The target is a DUF4037 domain-containing protein from Lachnospiraceae, and the sequence shown may be a single domain of it. The site combines a helical stretch, with leucine and alanine flanked by basic side chains, and loops bearing aromatic residues, proline and further positive charges.

Target sequence: MAGVARLSTMRNINVLVDKTGVLEAMKEELTEYPERLRKAVLNASYPYIWDEENVGRAVLRKDIVFNHHVFQHSLDLFLQTLYALNKVYFPSWKRIEQYIHSFPLKPRDCYSRMQKAIALSVCAETIEESYAIWRELVEELKEIVEEKEINNQ

Starting minibinder, 75 residues: MSKATIEKLLSFDGKVEILMVKVEDDDDPSYIVVAFTSDPDDPDAALFDIVRADTKEDAEEAAERFARAAERRLQ

In silico complex, binder last:
Amino acid sequence: MAGVARLSTMRNINVLVDKTGVLEAMKEELTEYPERLRKAVLNASYPYIWDEENVGRAVLRKDIVFNHHVFQHSLDLFLQTLYALNKVYFPSWKRIEQYIHSFPLKPRDCYSRMQKAIALSVCAETIEESYAIWRELVEELKEIVEEKEINNQ
Amino acid sequence: MSKATIEKLLSFDGKVEILMVKVEDDDDPSYIVVAFTSDPDDPDAALFDIVRADTKEDAEEAAERFARAAERRLQ
């Protein structure tokens, strides 16, 4: 635990400061979305979009408020996955329709199916249809991600 | 469409990276600050933290917070 360990830590800090100056000089050339970030975001999002236990329970019981909670979390992970797949930073929920339309990698009719699943989720009589649409859309997105990962290996 | 600029990149032993990204669309700019695994040989790429900020000052404060967390992780 000696001063050698602390000196090593201080050297890492010094490297960080030096890189800050370099980054400012290269700022205009660093407009790309790093592939290593894309992989990290995908790994943290796409496997978790679908929480079958809670979604299934909410739909079976027609628990609208609980389903809204679970569905919103699922939507957030879906969007994080979709933006990262297309190498676009996800800064906010603004202009989702416009962004989705611009993405080359997405499920067919992605936004309209998403909007329909949302609309159908607020009524006990249609919540099962909402579940079916959303499940299919999530599975299609996961297939696209997995296909892209295989082709990049 | 948005325009994104990496305004700050911090690297810790080539294992953890922190990006502070300015994102501009038709409105005022916003920032994303993210900490993640940067080791190109690590097949288990991981996202450690991410925040959104409305100002550069808040984004820089978040980047400093993430930097301190990265230092603790690598001890």
């Amino acid at each position: 635990m000696a001063g050698v360990a602390r000196l090593s830590t201080m050297r890492n800090i010094n490297v960080l400061v030096d890189k800050t100056g370099v980054l400012e000089a290269m700022k205009e050339e660093l407009t790309e979305y790093p592939e290593r970030l894309r992989k990290a975001v995908l790994n943290a999002s796409y496997p978790y979009i679908w929480d079958e236990e809670n979604v299934g329970r909410a739909v079976l019981r027609k628990d609208i408020v609980f389903n809204h909670h679970v569905f919103q979390h699922s939507l957030d992970l879906f969007l994080q996955t979709l933006y990262a797949l297309n190498k676009v930073y996800f800064p906010s929920w603004k202009r989702i329709e416009q962004y989705i339309h611009s993405f080359p990698l997405k499920p067919r009719d992605c936004y309209s199916r998403m909007q329909k699943a949302i609309a159908l989720s607020v009524c006990a009589e249609t919540i099962e249809e909402s579940y079916a649409i959303w499940r299919e859309l999530v599975e299609e997105l996961k297939e696209i991600v997995e296909e892209k990962e295989i082709n990049n290996q | 469409m948005s325009k994104a600029t990496i305004e700050k990149l911090l690297s810790f032993d080539g294992k953890v990276e922190i990006l502070m990204v300015k994102v501009e669309d038709d409105d005022d700019p916003s920032y994303i600050v993210v900490a993640f695994t940067s080791d190109p040989d690590d097949p288990d790429a991981a996202l450690f933290d991410i925040v959104r900020a409305d100002t550069k000052e808040d984004a820089e404060e978040a980047a400093e917070r993430f930097a301190r967390a990265a230092e603790r992780r690598l001890q």

The binder initially lays its strands against target L30, P34, L37 and Y89 to P91, while its acidic residues pair with target R36 and R95. All structures and binding outcomes here are computed, and none is measured. Each trial mutates the binder and is compared with the parent, the best design up to that point.

Problem: What does D13W/D26T do to binding?

Solution: It is predicted to impair binding. Both positions lie in binder loops. D13 grazes target N12, whereas tryptophan finds no lasting partner, and T26 only brushes target R95. The binder repositions, and its R52 loses a hydrogen bond to the backbone of target F90. Removing acids near a basic site may contribute, but neither mutation is tested alone.

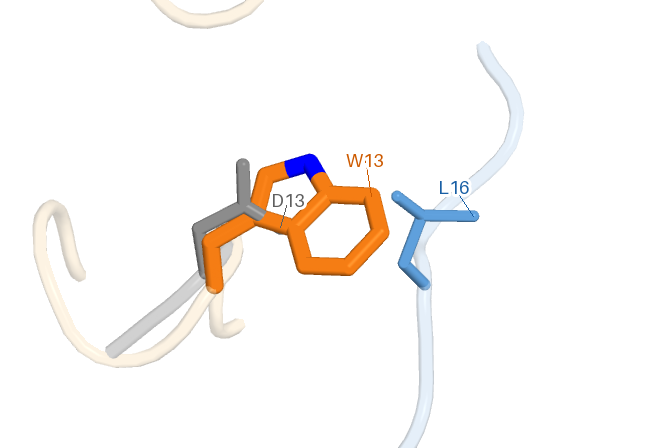
D13W near target L16, with the old binder laid onto the new pose, the old side chain gray, the new one orange and target residues blue. Only one of the repeated predictions is pictured each time, with dashes for its possible hydrogen bonds; the description keeps to bonds found in a majority of the models.

Problem: Is F12R/R52L better, worse or a tie?

Solution: Worse, by prediction. Position 12, in the first strand, makes no stable contact as either residue. In the fourth strand, R52 rests against target F90 and P91 and hydrogen-bonds to their backbone. Leucine keeps only the P91 contact, and its side chain cannot form hydrogen bonds, a plausible cost, though F12R may share responsibility.

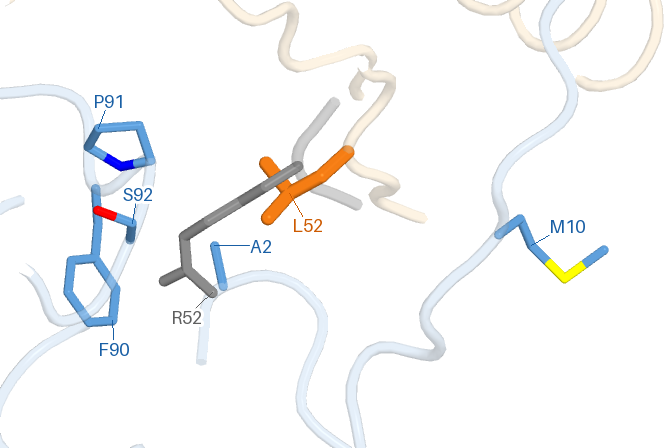
R52L beside target F90, P91 and S92.

Problem: Does K8Y gain or lose affinity relative to the parent?

Solution: It loses predicted affinity. K8, in the first strand, has no regular partner, and tyrosine merely skims target M26. As the binder moves, its L47 reaches target V41 but its L19 leaves target P34. The ring apparently finds too little surface to make up for the rearrangement.

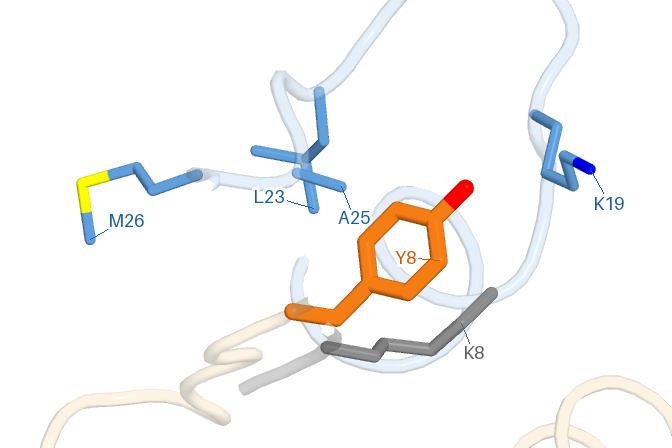
K8Y near target L23, A25 and M26.

Problem: Is binding enhanced by F36Y?

Solution: Yes, in the prediction, and this variant becomes the parent. F36, in the third strand, lies against target R36, L37 and A40; tyrosine keeps R36 and L37. The binder resettles, bringing its I6 against target T31 and giving its D25 a backbone hydrogen bond to target R95, while the salt bridge from its E17 to target R36 is among the losses. A ring with a polar tip may suit this partly charged surface, but no hydroxyl bond appears to explain the gain.

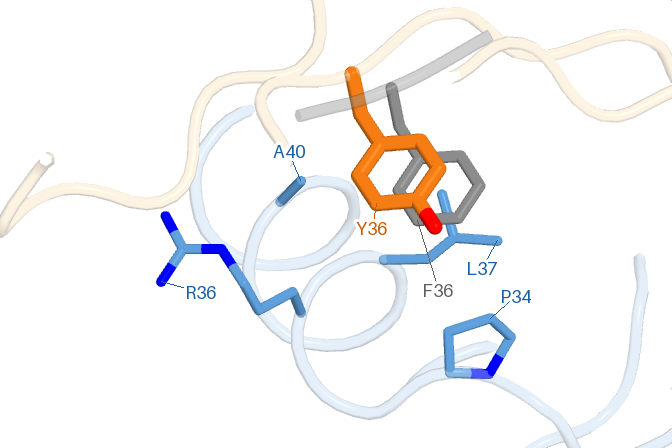
F36Y among target P34, R36, L37 and A40.

Problem: Would V21Y/I32M make the binder worse or better?

Solution: Far worse, as modelled. V21 and I32, on the second and third strands, both meet target Y89. Y21 still does, but M32 only grazes target F90, and the displaced binder loses contact between its L19 and target P34. Compact branched side chains probably fit here better than a bulky ring and a flexible chain, though their effects cannot be separated.

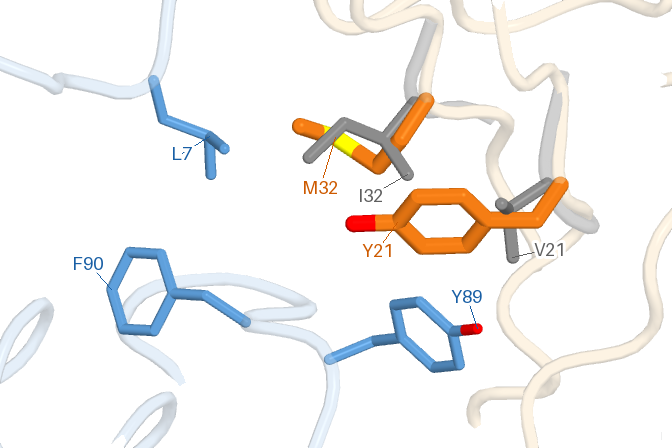
V21Y/I32M near target Y89 and F90, with the old binder laid onto the new pose.

Problem: Which binds more strongly, I6S or the parent?

Solution: The parent is predicted to. I6, in the first strand, nestles against target L30 and T31, while the small, polar serine makes only glancing contact with target E28 and L30. The binder moves and loses the salt bridge that its R52 makes with target D76 in the parent. Isoleucine's nonpolar bulk probably helps seat this strand.

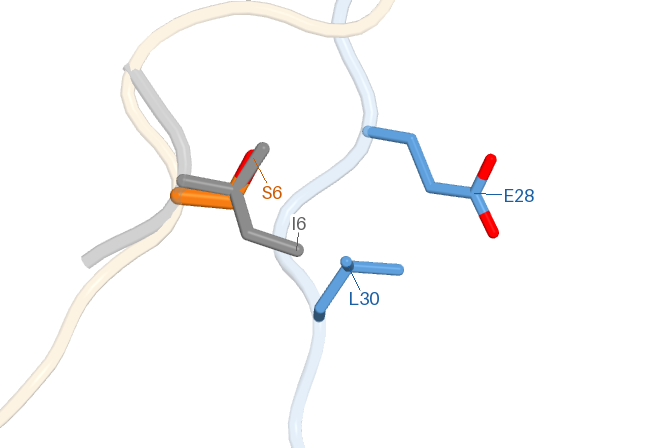
I6S beside target E28 and L30, with the old binder laid onto the new pose.

Problem: How does L47A affect binding?

Solution: It weakens computed binding. From a binder loop, L47 covers target A40, V41 and A44. Alanine retains A40 and V41 and adds a backbone hydrogen bond to A40, but no longer reaches A44. The binder stays in place, suggesting that this helical patch rewards leucine's larger nonpolar surface.

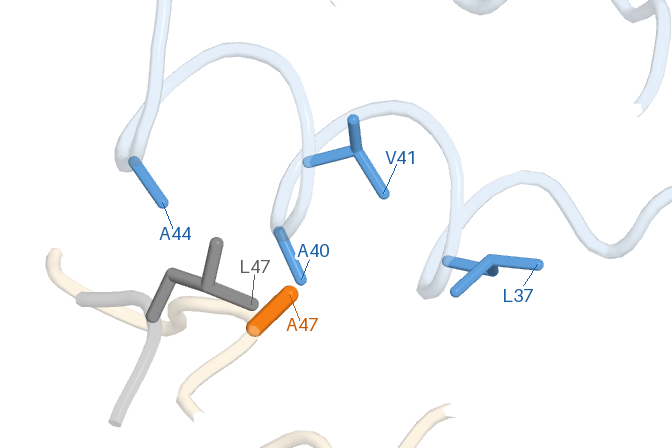
L47A against target A40, V41 and A44.

Problem: Does L10A/D28F rate as better, worse or a tie?

Solution: It is predicted to be worse. L10, in the first strand, contacts target V15, whereas alanine only skims target L23 to M26 in an altered pose. D28, in the third strand, forms a salt bridge with target K94; phenylalanine forfeits it and finds no replacement. Either loss could account for the result.

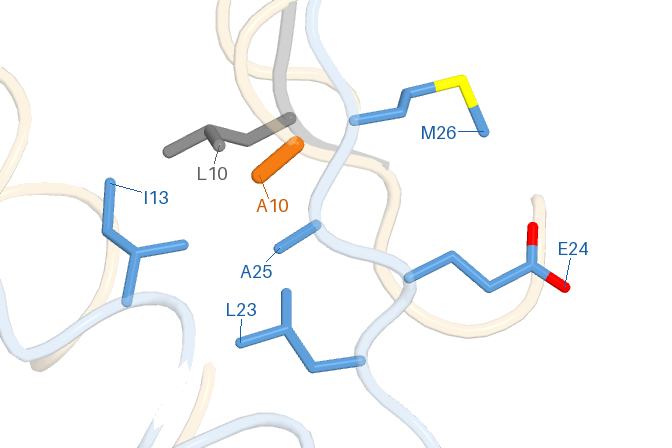
L10A near target L23 to M26, with the old binder laid onto the new pose.

Problem: Is affinity gained or lost with A4L?

Solution: A great deal of predicted affinity is lost. A4, in the first strand, sits against target Y89. With leucine, the binder cannot be placed reliably, so its contacts are unknown. A likely reading is that the space beside the ring admits only a small side chain.

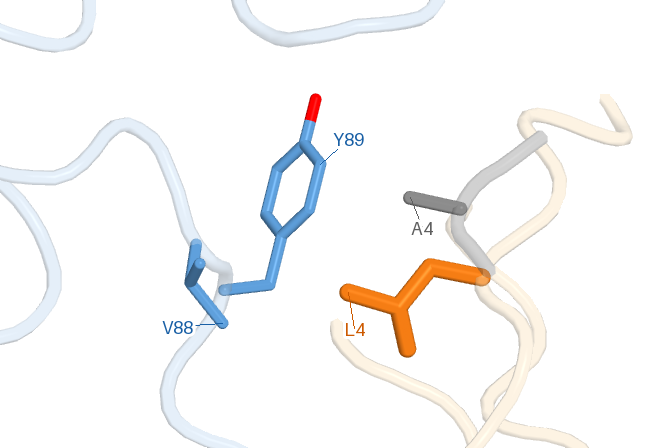
A4L beside target V88 and Y89.

Problem: Does R52Y enhance binding?

Solution: No, modelled binding is diminished. Tyrosine hydrogen-bonds to target Q80 and keeps touching target P91, but gives up arginine's salt bridge to target D76 and its contact with target F90. As with leucine, a neutral side chain seems a poor substitute for the long, charged one.

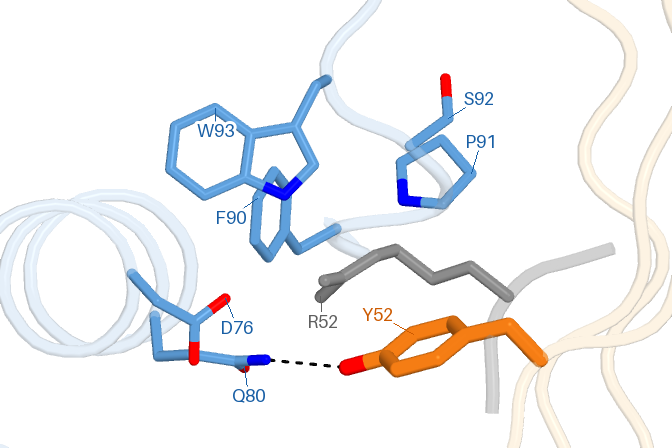
R52Y among target D76, Q80, F90 and P91.

Problem: Would I6M/Y36Q leave the binder better or worse off?

Solution: Much worse off, by prediction. In the parent, I6 meets target L30 and T31, and Y36 meets target R36 and L37. The variant yields no trustworthy arrangement of the complex. Swapping a branched residue and an aromatic ring for flexible chains may loosen both patches, but neither mutation can be singled out.

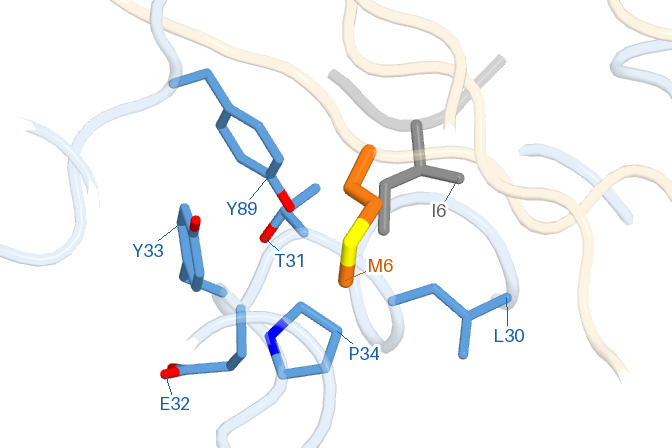
I6M near target L30, T31 and P34, with the variant laid onto the earlier design's pose.

Problem: How does L9K/D25K rank against the parent?

Solution: The variant appears stronger in the prediction and becomes the parent. In the first strand, L9 touches target L30, while K9 has no consistent partner. In the second, D25 makes a salt bridge to target R95 and hydrogen bonds to target R95 and Y99. K25 gives these up and lies along target R95, Q98 and Y99, and binder D28 settles against target R95 as the complex adjusts. Lysine's long hydrocarbon stem may suit this surface, but the contacts do not clearly explain the gain, and neither mutation earns sole credit.

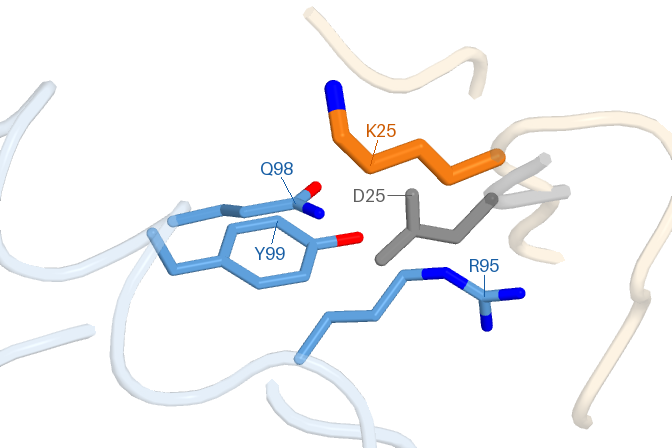
D25K beside target R95, Q98 and Y99, with the old binder laid onto the new pose.

Problem: What effect does A45P/A46G have on binding?

Solution: It is expected to impair binding. In this binder loop, P45 keeps alanine's contacts with target K39, A40 and N43 and adds target R36, while position 46 remains marginal. However, binder T37 and D44 lose backbone hydrogen bonds to target R36. Rigid proline beside flexible glycine may reshape the loop unfavorably.

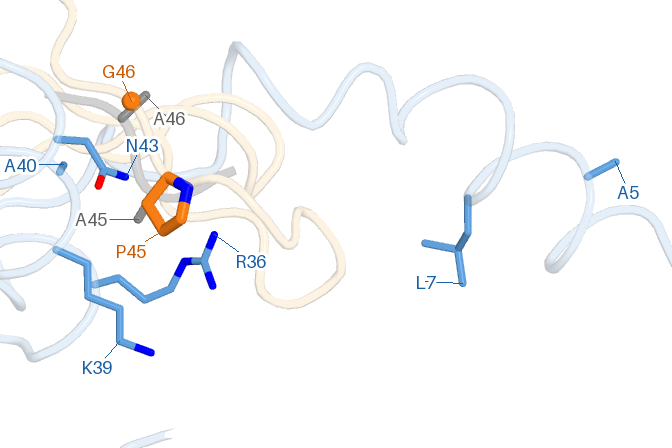
A45P/A46G near target R36, K39, A40 and N43.

Problem: Better, worse or a tie: which describes A45M?

Solution: Far worse, as computed. A45 tucks against target K39 and A40, with a backbone hydrogen bond to target N43. Methionine leaves the binder without a dependable docked position. Together with the proline variant, this suggests that the loop sits best against the helix with a plain alanine.

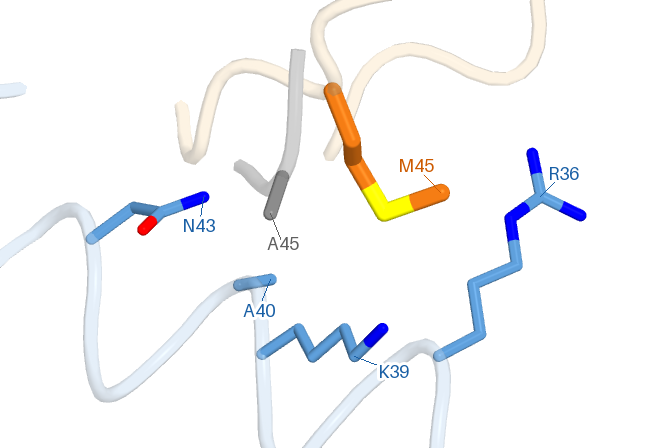
A45M beside target K39, A40 and N43.

Problem: Does A4S/F48P raise or lower affinity?

Solution: It lowers predicted affinity. S4 preserves the contact with target Y89 and adds a backbone hydrogen bond to target T31. In the fourth strand, F48 covers target A5 and L7, whereas P48 meets target A40 and V41, and binder A45 comes away from target K39 and A40. Proline often disrupts strands and is a plausible cause, though serine is not tested separately.

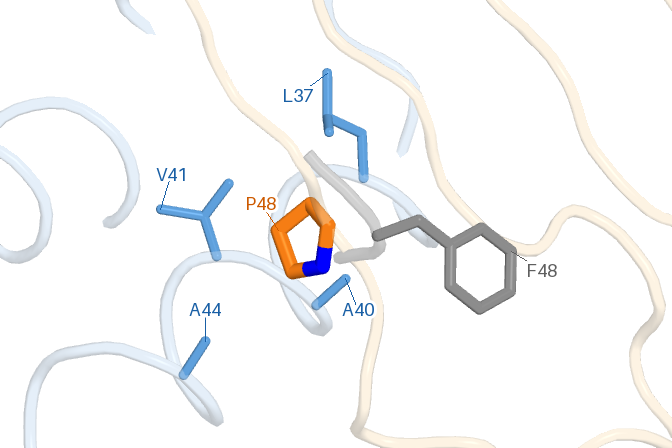
F48P near target A40, V41 and A44, with the old binder laid onto the new pose.

Problem: Is binding enhanced by R52H?

Solution: No, it is greatly diminished in the prediction. Histidine stays against target F90 and P91 and hydrogen-bonds to their backbone, but the salt bridge to target D76 disappears, and binder S30 and I32 slip off target P91. Like leucine and tyrosine, the mostly neutral histidine lacks arginine's combination of reach and charge, although the contacts do not explain why the drop is so large.

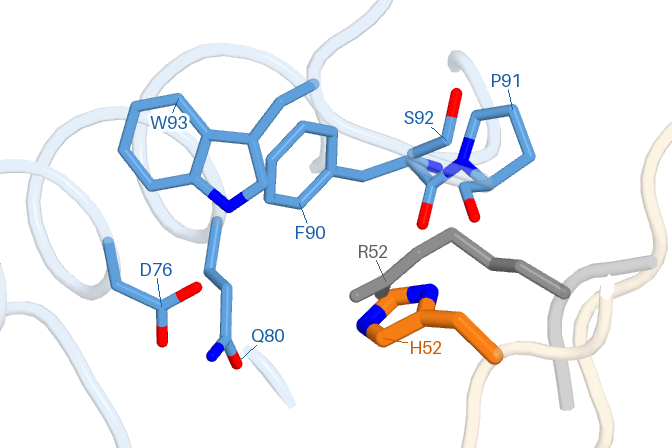
R52H among target D76, F90, P91 and S92.

The best design overall carries L9K/D25K/F36Y. It is predicted to bind far better than the starting binder, with a confidently modelled interface.

Final sequence: MSKATIEKKLSFDGKVEILMVKVEKDDDPSYIVVAYTSDPDDPDAALFDIVRADTKEDAEEAAERFARAAERRLQ

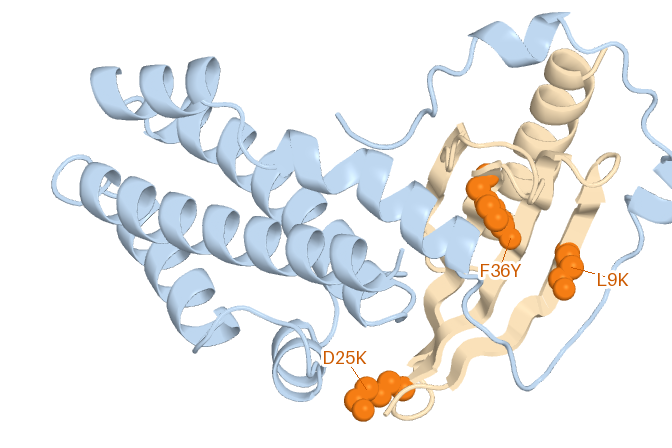
The final complex, with the target pale blue, the binder pale orange and side chains that differ from the start as orange spheres.

For this target, the predictions favor close-fitting nonpolar side chains bordered by charged ones. On the binder, they favor small residues at position 4, against target Y89, and at position 45, against target K39 and A40. They favor tyrosine at 36 beside target R36 and L37, leucine at 47 over target A40, V41 and A44, and arginine at 52, spanning target D76, F90 and P91. Isoleucine is preferred to serine at 6, although it makes no clear contact in the final model.

Paired mutations give weaker support for branched residues at 21 and 32 near target Y89, aspartate at 28 facing target K94 and R95, phenylalanine at 48, and lysines at 9 and 25 together. The predictions disfavor enlarging the snug alanines, replacing R52, adding aromatic rings where they find little to touch, and the variants with proline at 45 or 48.